The target is a YgiT-type zinc finger domain protein.

Target sequence: MKCMYCQGEMERGTAPFHIDRKSYHLMLDTIPAWVCAQCGEVYFDEAEADTIQQIIRAVDEKTEKMSVSV

Starting antibody Fv, with heavy (HC) and light (LC) chains each numbered sequentially: VH: QVQLVQSGAEVKKPGASVKVSCKASGYTFTKSAINWVRQAPRQGLEWMGMIGGGGDSTRYAQKFKDRVTMTRDTSTSTVYMELSSLRSEDTAVYYCARHYNGDGTTRIDYWGQGTLVTVSS VL: DIVMTQTPLSLSVTPGQPASISCRSSESVLERNGFSLLYWYLHKPGQPPQLLIYLVSFQFSGVPDRFSGSGSGTDFTLKISRVEAEDVGVYYCMQISEESTTFGGGTKVEIK

Structure prediction before any mutation:
Amino acid sequence: MKCMYCQGEMERGTAPFHIDRKSYHLMLDTIPAWVCAQCGEVYFDEAEADTIQQIIRAVDEKTEKMSVSV
Amino acid sequence: QVQLVQSGAEVKKPGASVKVSCKASGYTFTKSAINWVRQAPRQGLEWMGMIGGGGDSTRYAQKFKDRVTMTRDTSTSTVYMELSSLRSEDTAVYYCARHYNGDGTTRIDYWGQGTLVTVSS
Amino acid sequence: DIVMTQTPLSLSVTPGQPASISCRSSESVLERNGFSLLYWYLHKPGQPPQLLIYLVSFQFSGVPDRFSGSGSGTDFTLKISRVEAEDVGVYYCMQISEESTTFGGGTKVEIK
Repeated sequence: MKCMYCQGEMERGTAPFHIDRKSYHLMLDTIPAWVCAQCGEVYFDEAEADTIQQIIRAVDEKTEKMSVSV
Repeated sequence: QVQLVQSGAEVKKPGASVKVSCKASGYTFTKSAINWVRQAPRQGLEWMGMIGGGGDSTRYAQKFKDRVTMTRDTSTSTVYMELSSLRSEDTAVYYCARHYNGDGTTRIDYWGQGTLVTVSS
Repeated sequence: DIVMTQTPLSLSVTPGQPASISCRSSESVLERNGFSLLYWYLHKPGQPPQLLIYLVSFQFSGVPDRFSGSGSGTDFTLKISRVEAEDVGVYYCMQISEESTTFGGGTKVEIK
């Protein structure tokens, strides 16, 4: 598997995932991933990406409800 | 703290070449890429290409492919962009900028201070 | 190459009023890891471009909460809830694709 940006070899391993939102910070430490040996590009397979998106949606919904309830 | 420090301003004649340096610090140099972006007077930002932190890892915008060469020196954490066969329309501020993706999010986040290259006869 | 078209080309805003900038792409912006590769930058005179928003809607470190991004596919929006004097400059959207990186033409924001 070739890196989209630098054409290096992608290696199977793990990577962190991190984003900041207005009401929270999300860090997932060890996600199965492809990692470029040349530039460090991280690619998640569809299953991992879908899981990450579901987590973000759930936290967005929960933190919004907490803000309104307070 | 991530920092990109570029070499100083240059004045060149048409047909010459220019080589701009970009020294990186505050992150693992070999695990990120560097982009080069320029802005000519009264124009927008224009991507020129990128170079990875390791291996044979260059990609050039089609417009510049025949005139640009990007290289790196990992021992000094420095990237170089050389543009040859200069024309007056190559007068611009040239920026290096870090391409980061080590946390599953892709972004061009930190930029050098810019290097003015003036091409005039 | 994917063309990024920004509107308006310029804005003159009363301090404290909201501002909205549109960015439209000629093709759907690439999705990677479940995110659209769409970004917003502010370029102030005498400074390098500054990343404001990455992946459509995420604020970069140190960016004030008054900046927000939204959109999908080919249509994206940057909003500034209350424009301040320090927000003056040229705003650019940017996309990353497999072939290239392209910027919008810019939107100049001024205080009236």

All structures and binding effects described here come from computation, not from measurement.

The first mutant, HC T30->V / LC R32->A / LC Q59->Y, has lower predicted affinity than the starting design. LC R32, in CDR-L1, lies against target M4 and Y43, whereas alanine only grazes Y43. HC position 30 is marginal to the interface either way, and the new tyrosine meets target K22 as the glutamine did. Lost packing at LC 32 is a plausible cause, though it is not isolated. The starting design remains the incumbent, the best design so far and the parent of the next mutant.

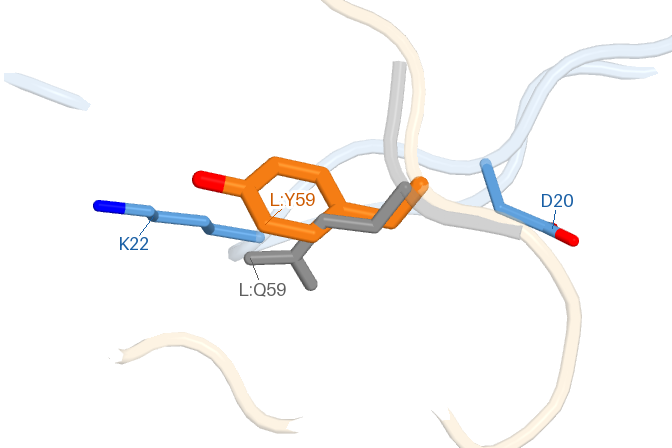
LC Q59->Y beside target D20 and K22, with the old side chain gray, the new one orange and target residues blue. Dashes in these pictures mark polar contacts in a single prediction; some don't hold up in repeat predictions, and the text doesn't count them.

HC T105->L, in CDR-H3, comes out behind in the prediction. Threonine rests on target F17, and leucine keeps that contact while also reaching target I19. An added hydrophobic contact would ordinarily look useful, so the contacts do not explain this result.

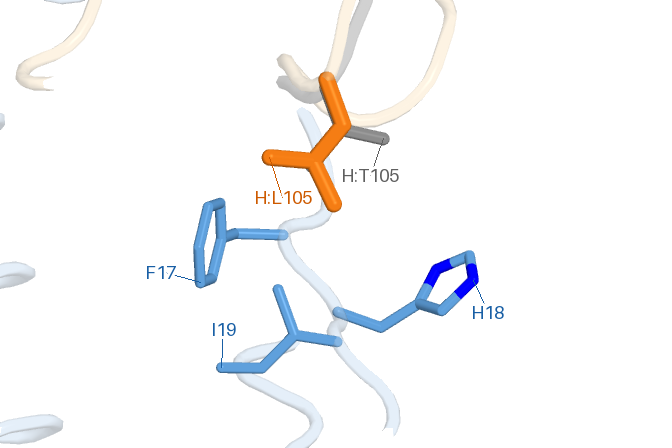
HC T105->L with target F17, H18 and I19.

HC G54->A / HC G104->Q / LC R32->S is strongly disfavored by the calculation. The mutant cannot be placed reliably on the target, so its contacts are unknown. In the incumbent, HC G54 shares a backbone hydrogen bond with target Q38, HC G104 skims target P16, F17, V42 and F44, and LC R32 covers target M4 and Y43. The glycines may permit close approaches or loop shapes that larger residues do not.

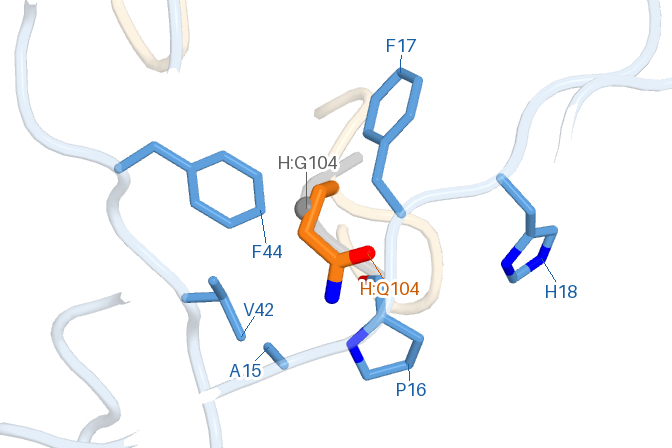
HC G104->Q among target P16, F17, H18, V42 and F44.

Predicted affinity is much lower for HC G104->Y / LC L30->F / LC S97->Y. Again no dependable binding arrangement emerges. The edits put aromatic rings where the incumbent has smaller residues: HC G104 near target F17 and F44, and LC L30 and S97 around target M4. Crowding is a reasonable guess, but it cannot be assigned to one site.

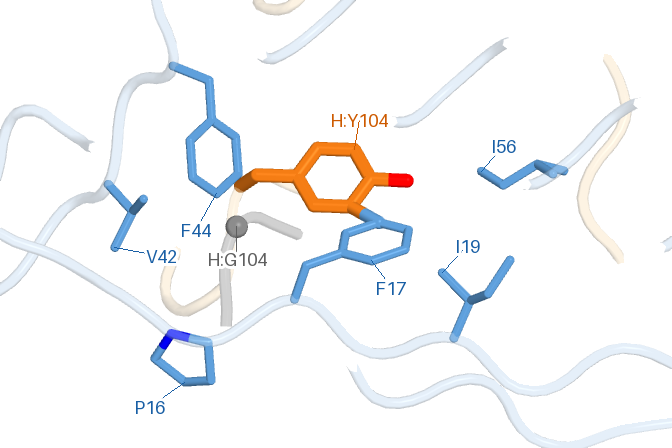
HC G104->Y with target P16, F17, I19, V42, F44 and I56.

HC D56->Y / HC S57->M / LC N33->Y / LC G34->L is expected to hurt badly. The larger CDR-H2 residues do find contacts, including hydrogen bonds to target E41 and Y5, but that loop's bonds to target Q38 disappear. CDR-L1 loses the bonds from LC N33 to the backbone of target V42 and F44, and from LC G34 to target Q53. The added packing apparently cannot make up for these polar contacts.

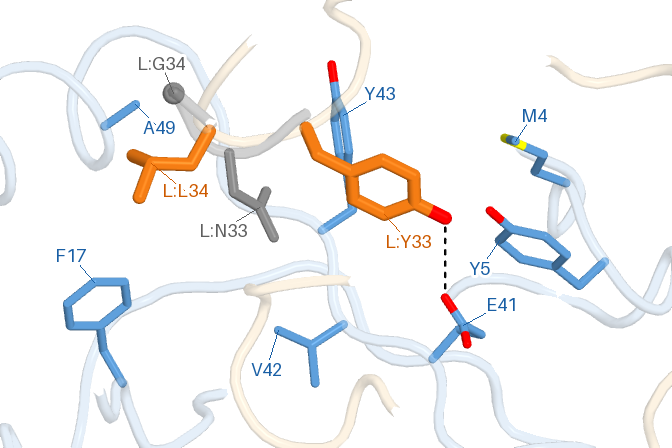
LC N33->Y / LC G34->L near target F17, V42, Y43 and A49.

LC L30->I is predicted to be harmless but no improvement, so the incumbent stays. Leucine in this CDR-L1 position leans on target M4, while isoleucine makes no consistent contact. That particular contact with M4 therefore seems dispensable.

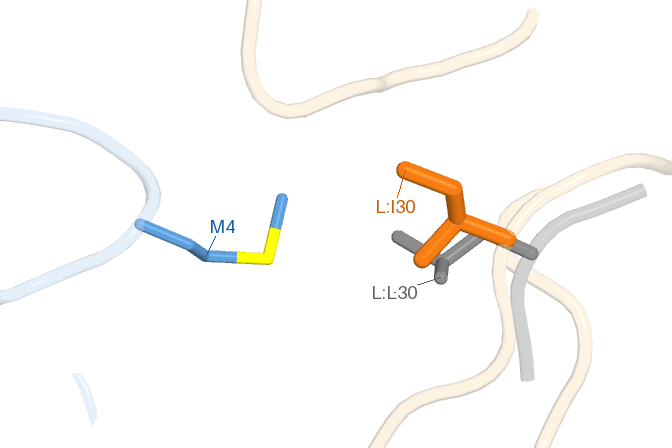
LC L30->I next to target M4.

The calculation disfavors HC D56->Q / LC N33->Y / LC I96->V. This time tyrosine at LC 33 retains the hydrogen bonds to the backbone of target V42 and F44, so their loss cannot be the explanation. However, HC Q56 lets go of target Q38, the shorter LC V96 only brushes target Y5, and HC R59 also leaves Y5. Thinner packing around that ring may contribute.

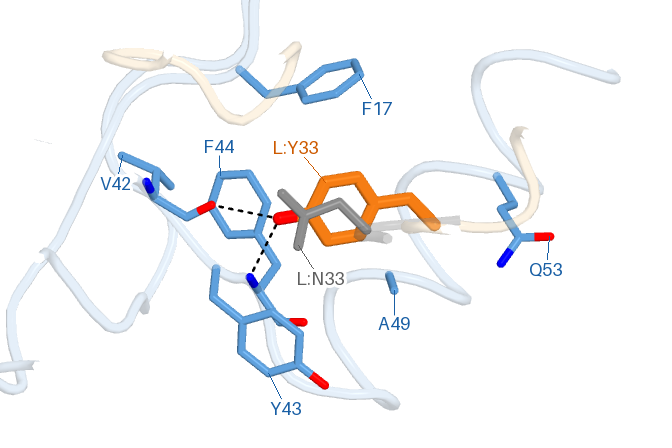
LC N33->Y with target V42, Y43, F44, A49 and Q53.

HC T106->S / LC N33->S / LC F35->V / LC Y54->M comes out far behind in the prediction. There is no trustworthy model of this complex. Every edit shrinks a side chain, including those of HC T106 on target Y5, LC N33 on target Y43 and F44, and LC F35 on target F17, Q53 and I56. Together they probably remove too much of the contact surface.

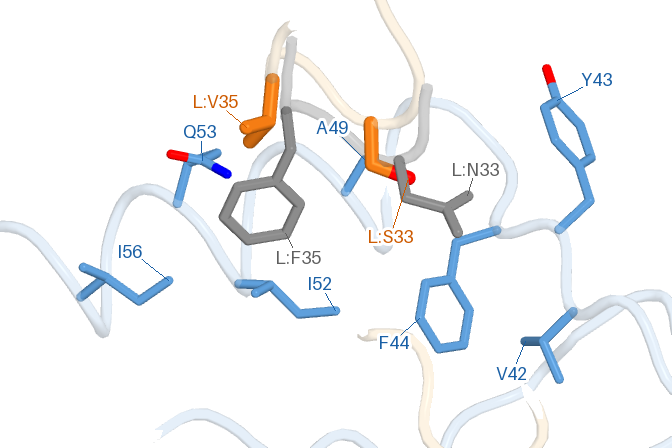
LC N33->S / LC F35->V, overlaid on the incumbent's pose, near target V42, Y43, F44, Q53 and I56.

With HC K31->R / HC N101->V / LC F35->Y / LC Y54->F, predicted affinity is lower. HC V101 still touches target E41 but cannot hydrogen-bond to it as asparagine did. LC Y35 keeps target Q53 and gives up F17 and I56, perhaps because a hydroxyl suits that hydrophobic patch poorly. HC R31 stays peripheral, and framework residue LC F54 gains packing on target I19 without rescuing the set.

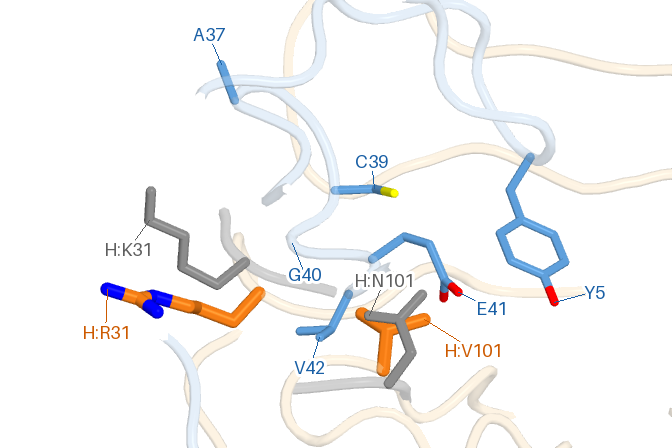
HC N101->V / HC K31->R with target Y5, C39, G40 and E41.

HC G102->L leaves predicted affinity about the same and is not kept. The CDR-H3 glycine lies just within reach of target P16, G40 and V42, and leucine settles against G40. There seems to be room for a side chain here, but little reward for this one.

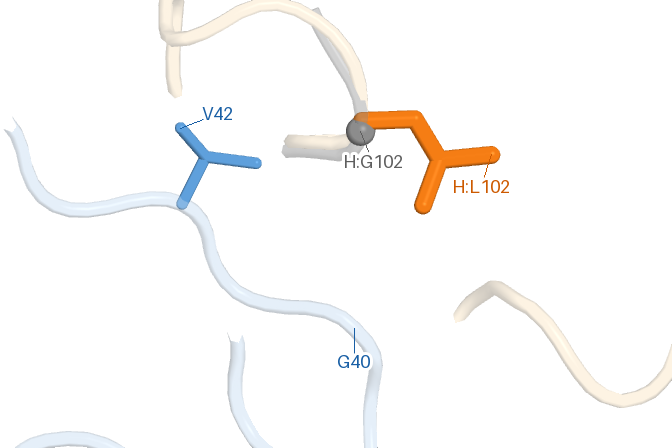
HC G102->L beside target G40 and V42.

HC A33->F / HC G55->F / HC S57->T / HC N101->L comes out ahead in the prediction and becomes the incumbent. HC positions 33 and 55, in CDR-H1 and CDR-H2, previously made little or no contact. Now HC F33 covers target Y5, C6 and C39, and HC F55 covers target C6, Q38 and C39. HC T57 adds a hydrogen bond to the backbone of target C6, while HC L101 trades its bond to target E41 for broader packing on Y5, C39 and E41. Burying these cysteine-bearing loops under nonpolar side chains seems to outweigh the loss of CDR-H2's backbone bonds to target Q38, though the credit belongs to the set.

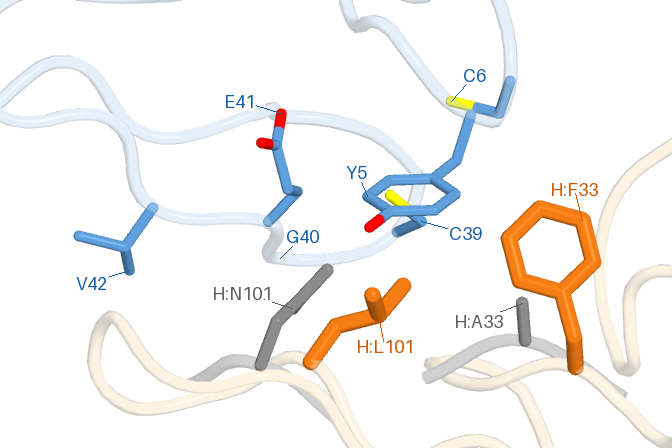
HC N101->L / HC A33->F with target Y5, C6, C39 and E41.

LC R32->K / LC F58->L / LC I96->E is favored by the calculation, and all three edits are carried forward. In the incumbent, LC R32 has acquired a salt bridge to target E41. Lysine preserves it, leaves target M4 and adds a hydrogen bond to the backbone of target V42. In CDR-L3, LC E96 hydrogen-bonds to target Y5, which isoleucine by now hardly reaches. LC L58 still meets target I19 and R21, but no longer D20. The new polar contacts may explain the gain, although other hydrogen bonds are lost, from HC R59 and LC Y54.

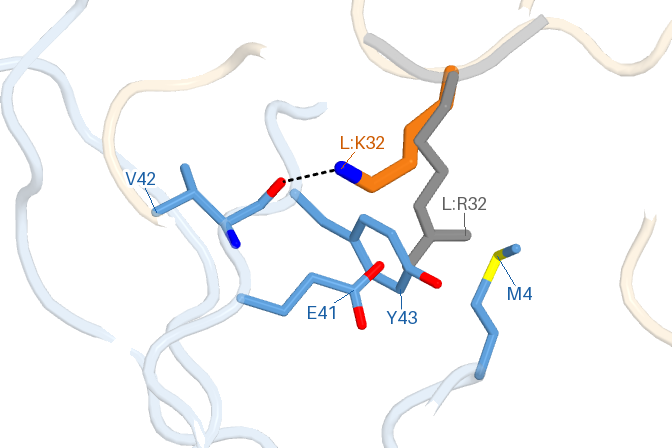
LC R32->K near target M4, E41, V42 and Y43.

HC F55->H / HC H99->K / HC G104->M / LC G34->L is predicted to be very harmful. HC H55 keeps target Q38 but uncovers C6 and C39, while HC K99 stays on target Y5. Both former glycines gain packing, HC M104 on target F17 and F44 and LC L34 on target A49 and Q53. Yet the backbone bonds from LC 34 to target Q53 and from HC D103 to target H18 vanish, suggesting that the added bulk displaces the loops.

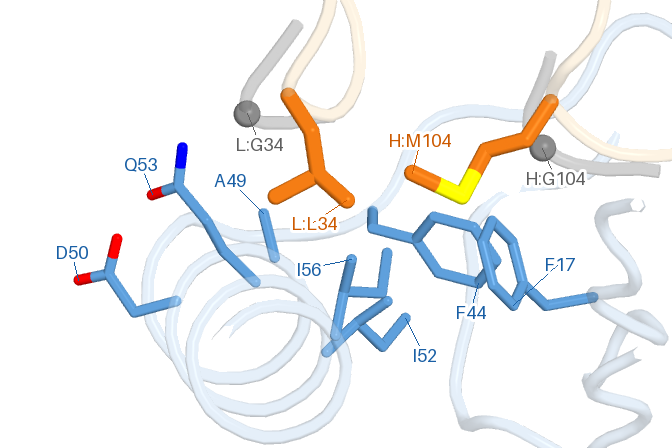
LC G34->L / HC G104->M with target F17, F44, A49 and Q53.

The calculation is essentially indifferent to LC K32->V, and lysine stays. Valine keeps the packing on target Y43 but has neither the salt bridge to target E41 nor the bond to the V42 backbone. Those polar contacts thus seem to add little on balance, and covering Y43 may be this position's more useful job.

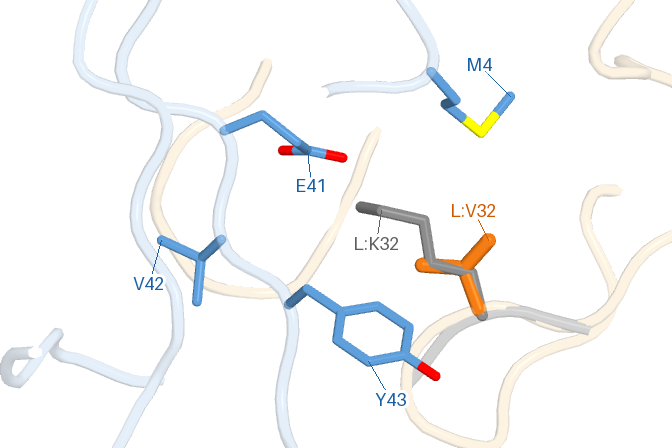
LC K32->V near target M4, E41, V42 and Y43.

LC F60->A comes out level with the incumbent in the prediction and is not adopted. Neither residue at this CDR-L2 position makes lasting contact with the target. A hydrogen bond appears elsewhere, between HC T106 and target Y5, with no evident benefit.

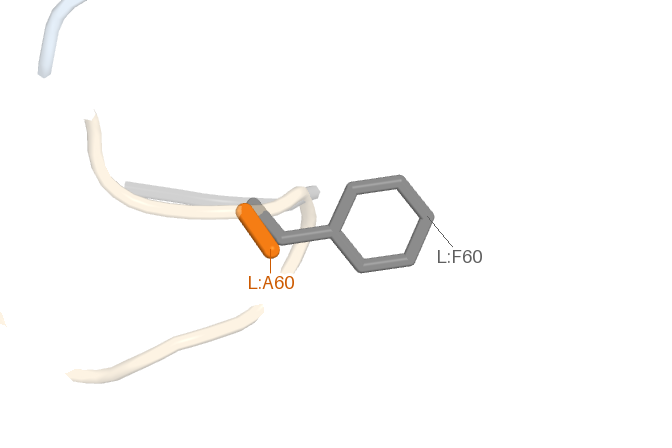
LC F60->A, with no target residue near enough to show.

HC T105->L, now made on the current incumbent, gives higher predicted affinity and is kept. In this background threonine only skirts target F17, H18 and I19, whereas leucine packs against I19. Contacts shift along CDR-H3: HC L101 regains target Y5, and HC D103 swaps its backbone bond with target H18 for one to E41, despite bringing like charges together. HC F33 also loses target C39, and HC M50 loses Y5. The same edit was disfavored in the starting design, so its value appears to depend on the edits adopted since.

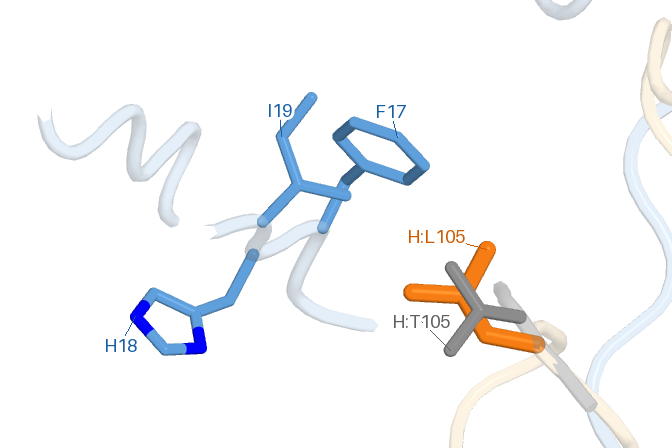
HC T105->L alongside target F17, H18 and I19.

For HC H99->V / HC T106->N / LC L58->Q, predicted affinity is far lower. Valine largely withdraws from target Y5, against which the histidine ring packs, and target C6 loses both its packing with HC F33 and its bond from HC T57. HC N106 hydrogen-bonds to target Y5 and E41, and LC Q58 to target R21. These bonds apparently do not compensate for a looser fit around Y5 and C6.

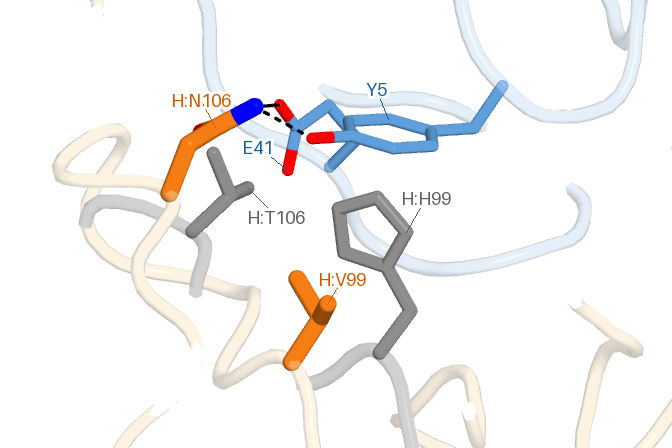
HC T106->N / HC H99->V with target Y5 and E41.

LC S57->E is expected to make little difference, and the incumbent stands. The CDR-L2 glutamate keeps the backbone bond to target R21 and forms salt bridges with target R21 and R57. It also sits near the like-charged target D60, and LC L58 loses its packing on R21, so gains and costs may cancel.

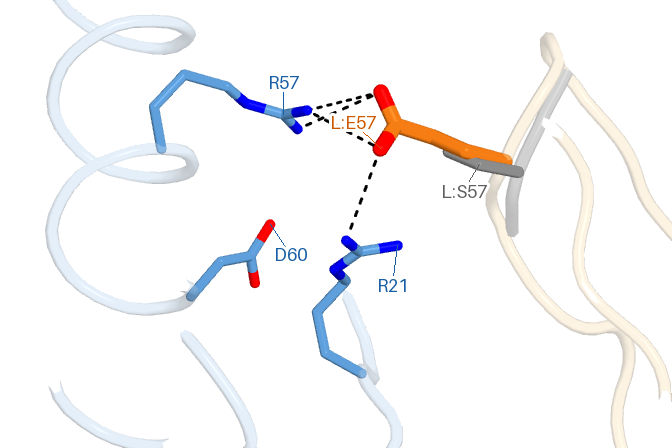
LC S57->E among target R21, R57 and D60.

The best design overall carries HC A33->F / HC G55->F / HC S57->T / HC N101->L / HC T105->L and LC R32->K / LC F58->L / LC I96->E. Its predicted affinity is much higher than that of the starting design, and its interface is modelled with confidence.

Final design: VH: QVQLVQSGAEVKKPGASVKVSCKASGYTFTKSFINWVRQAPRQGLEWMGMIGGGFDTTRYAQKFKDRVTMTRDTSTSTVYMELSSLRSEDTAVYYCARHYLGDGLTRIDYWGQGTLVTVSS VL: DIVMTQTPLSLSVTPGQPASISCRSSESVLEKNGFSLLYWYLHKPGQPPQLLIYLVSLQFSGVPDRFSGSGSGTDFTLKISRVEAEDVGVYYCMQESEESTTFGGGTKVEIK

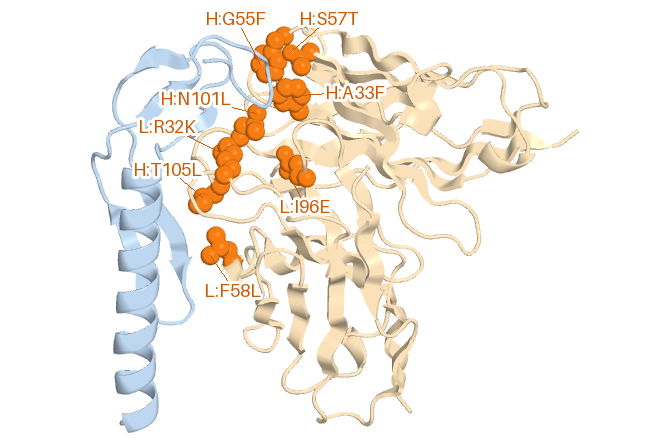
The whole final complex, with the target pale blue, the binder pale orange and side chains that differ from the start as orange spheres.

Against this target, the predictions favor close, largely nonpolar coverage of target Y5, C6 and C39. Aromatic rings at HC 33 and 55, leucine at HC 101 and threonine at HC 57 supply it as a group. HC H99 also packs against target Y5, with HC T106 and LC E96 as its hydrogen-bond partners. The patch formed by target F17, I19 and I56 suits hydrophobic residues too: phenylalanine at LC 35 and, once the other adopted edits are present, leucine at HC 105. Along target V42 to F44, the favored designs keep asparagine at LC 33 for backbone hydrogen bonds and have a side chain at LC 32 that covers target Y43, which need not be charged.

The predictions argue against enlarging the glycines at HC 104 and LC 34, replacing LC N33 or F35, and trimming the side chains around target Y5, although each warning rests on mutants with several edits. Salt bridges from LC 32 or LC 57 bring no clear predicted gain, and extra contacts are not expected to help when they come at the cost of the fit in the main patches.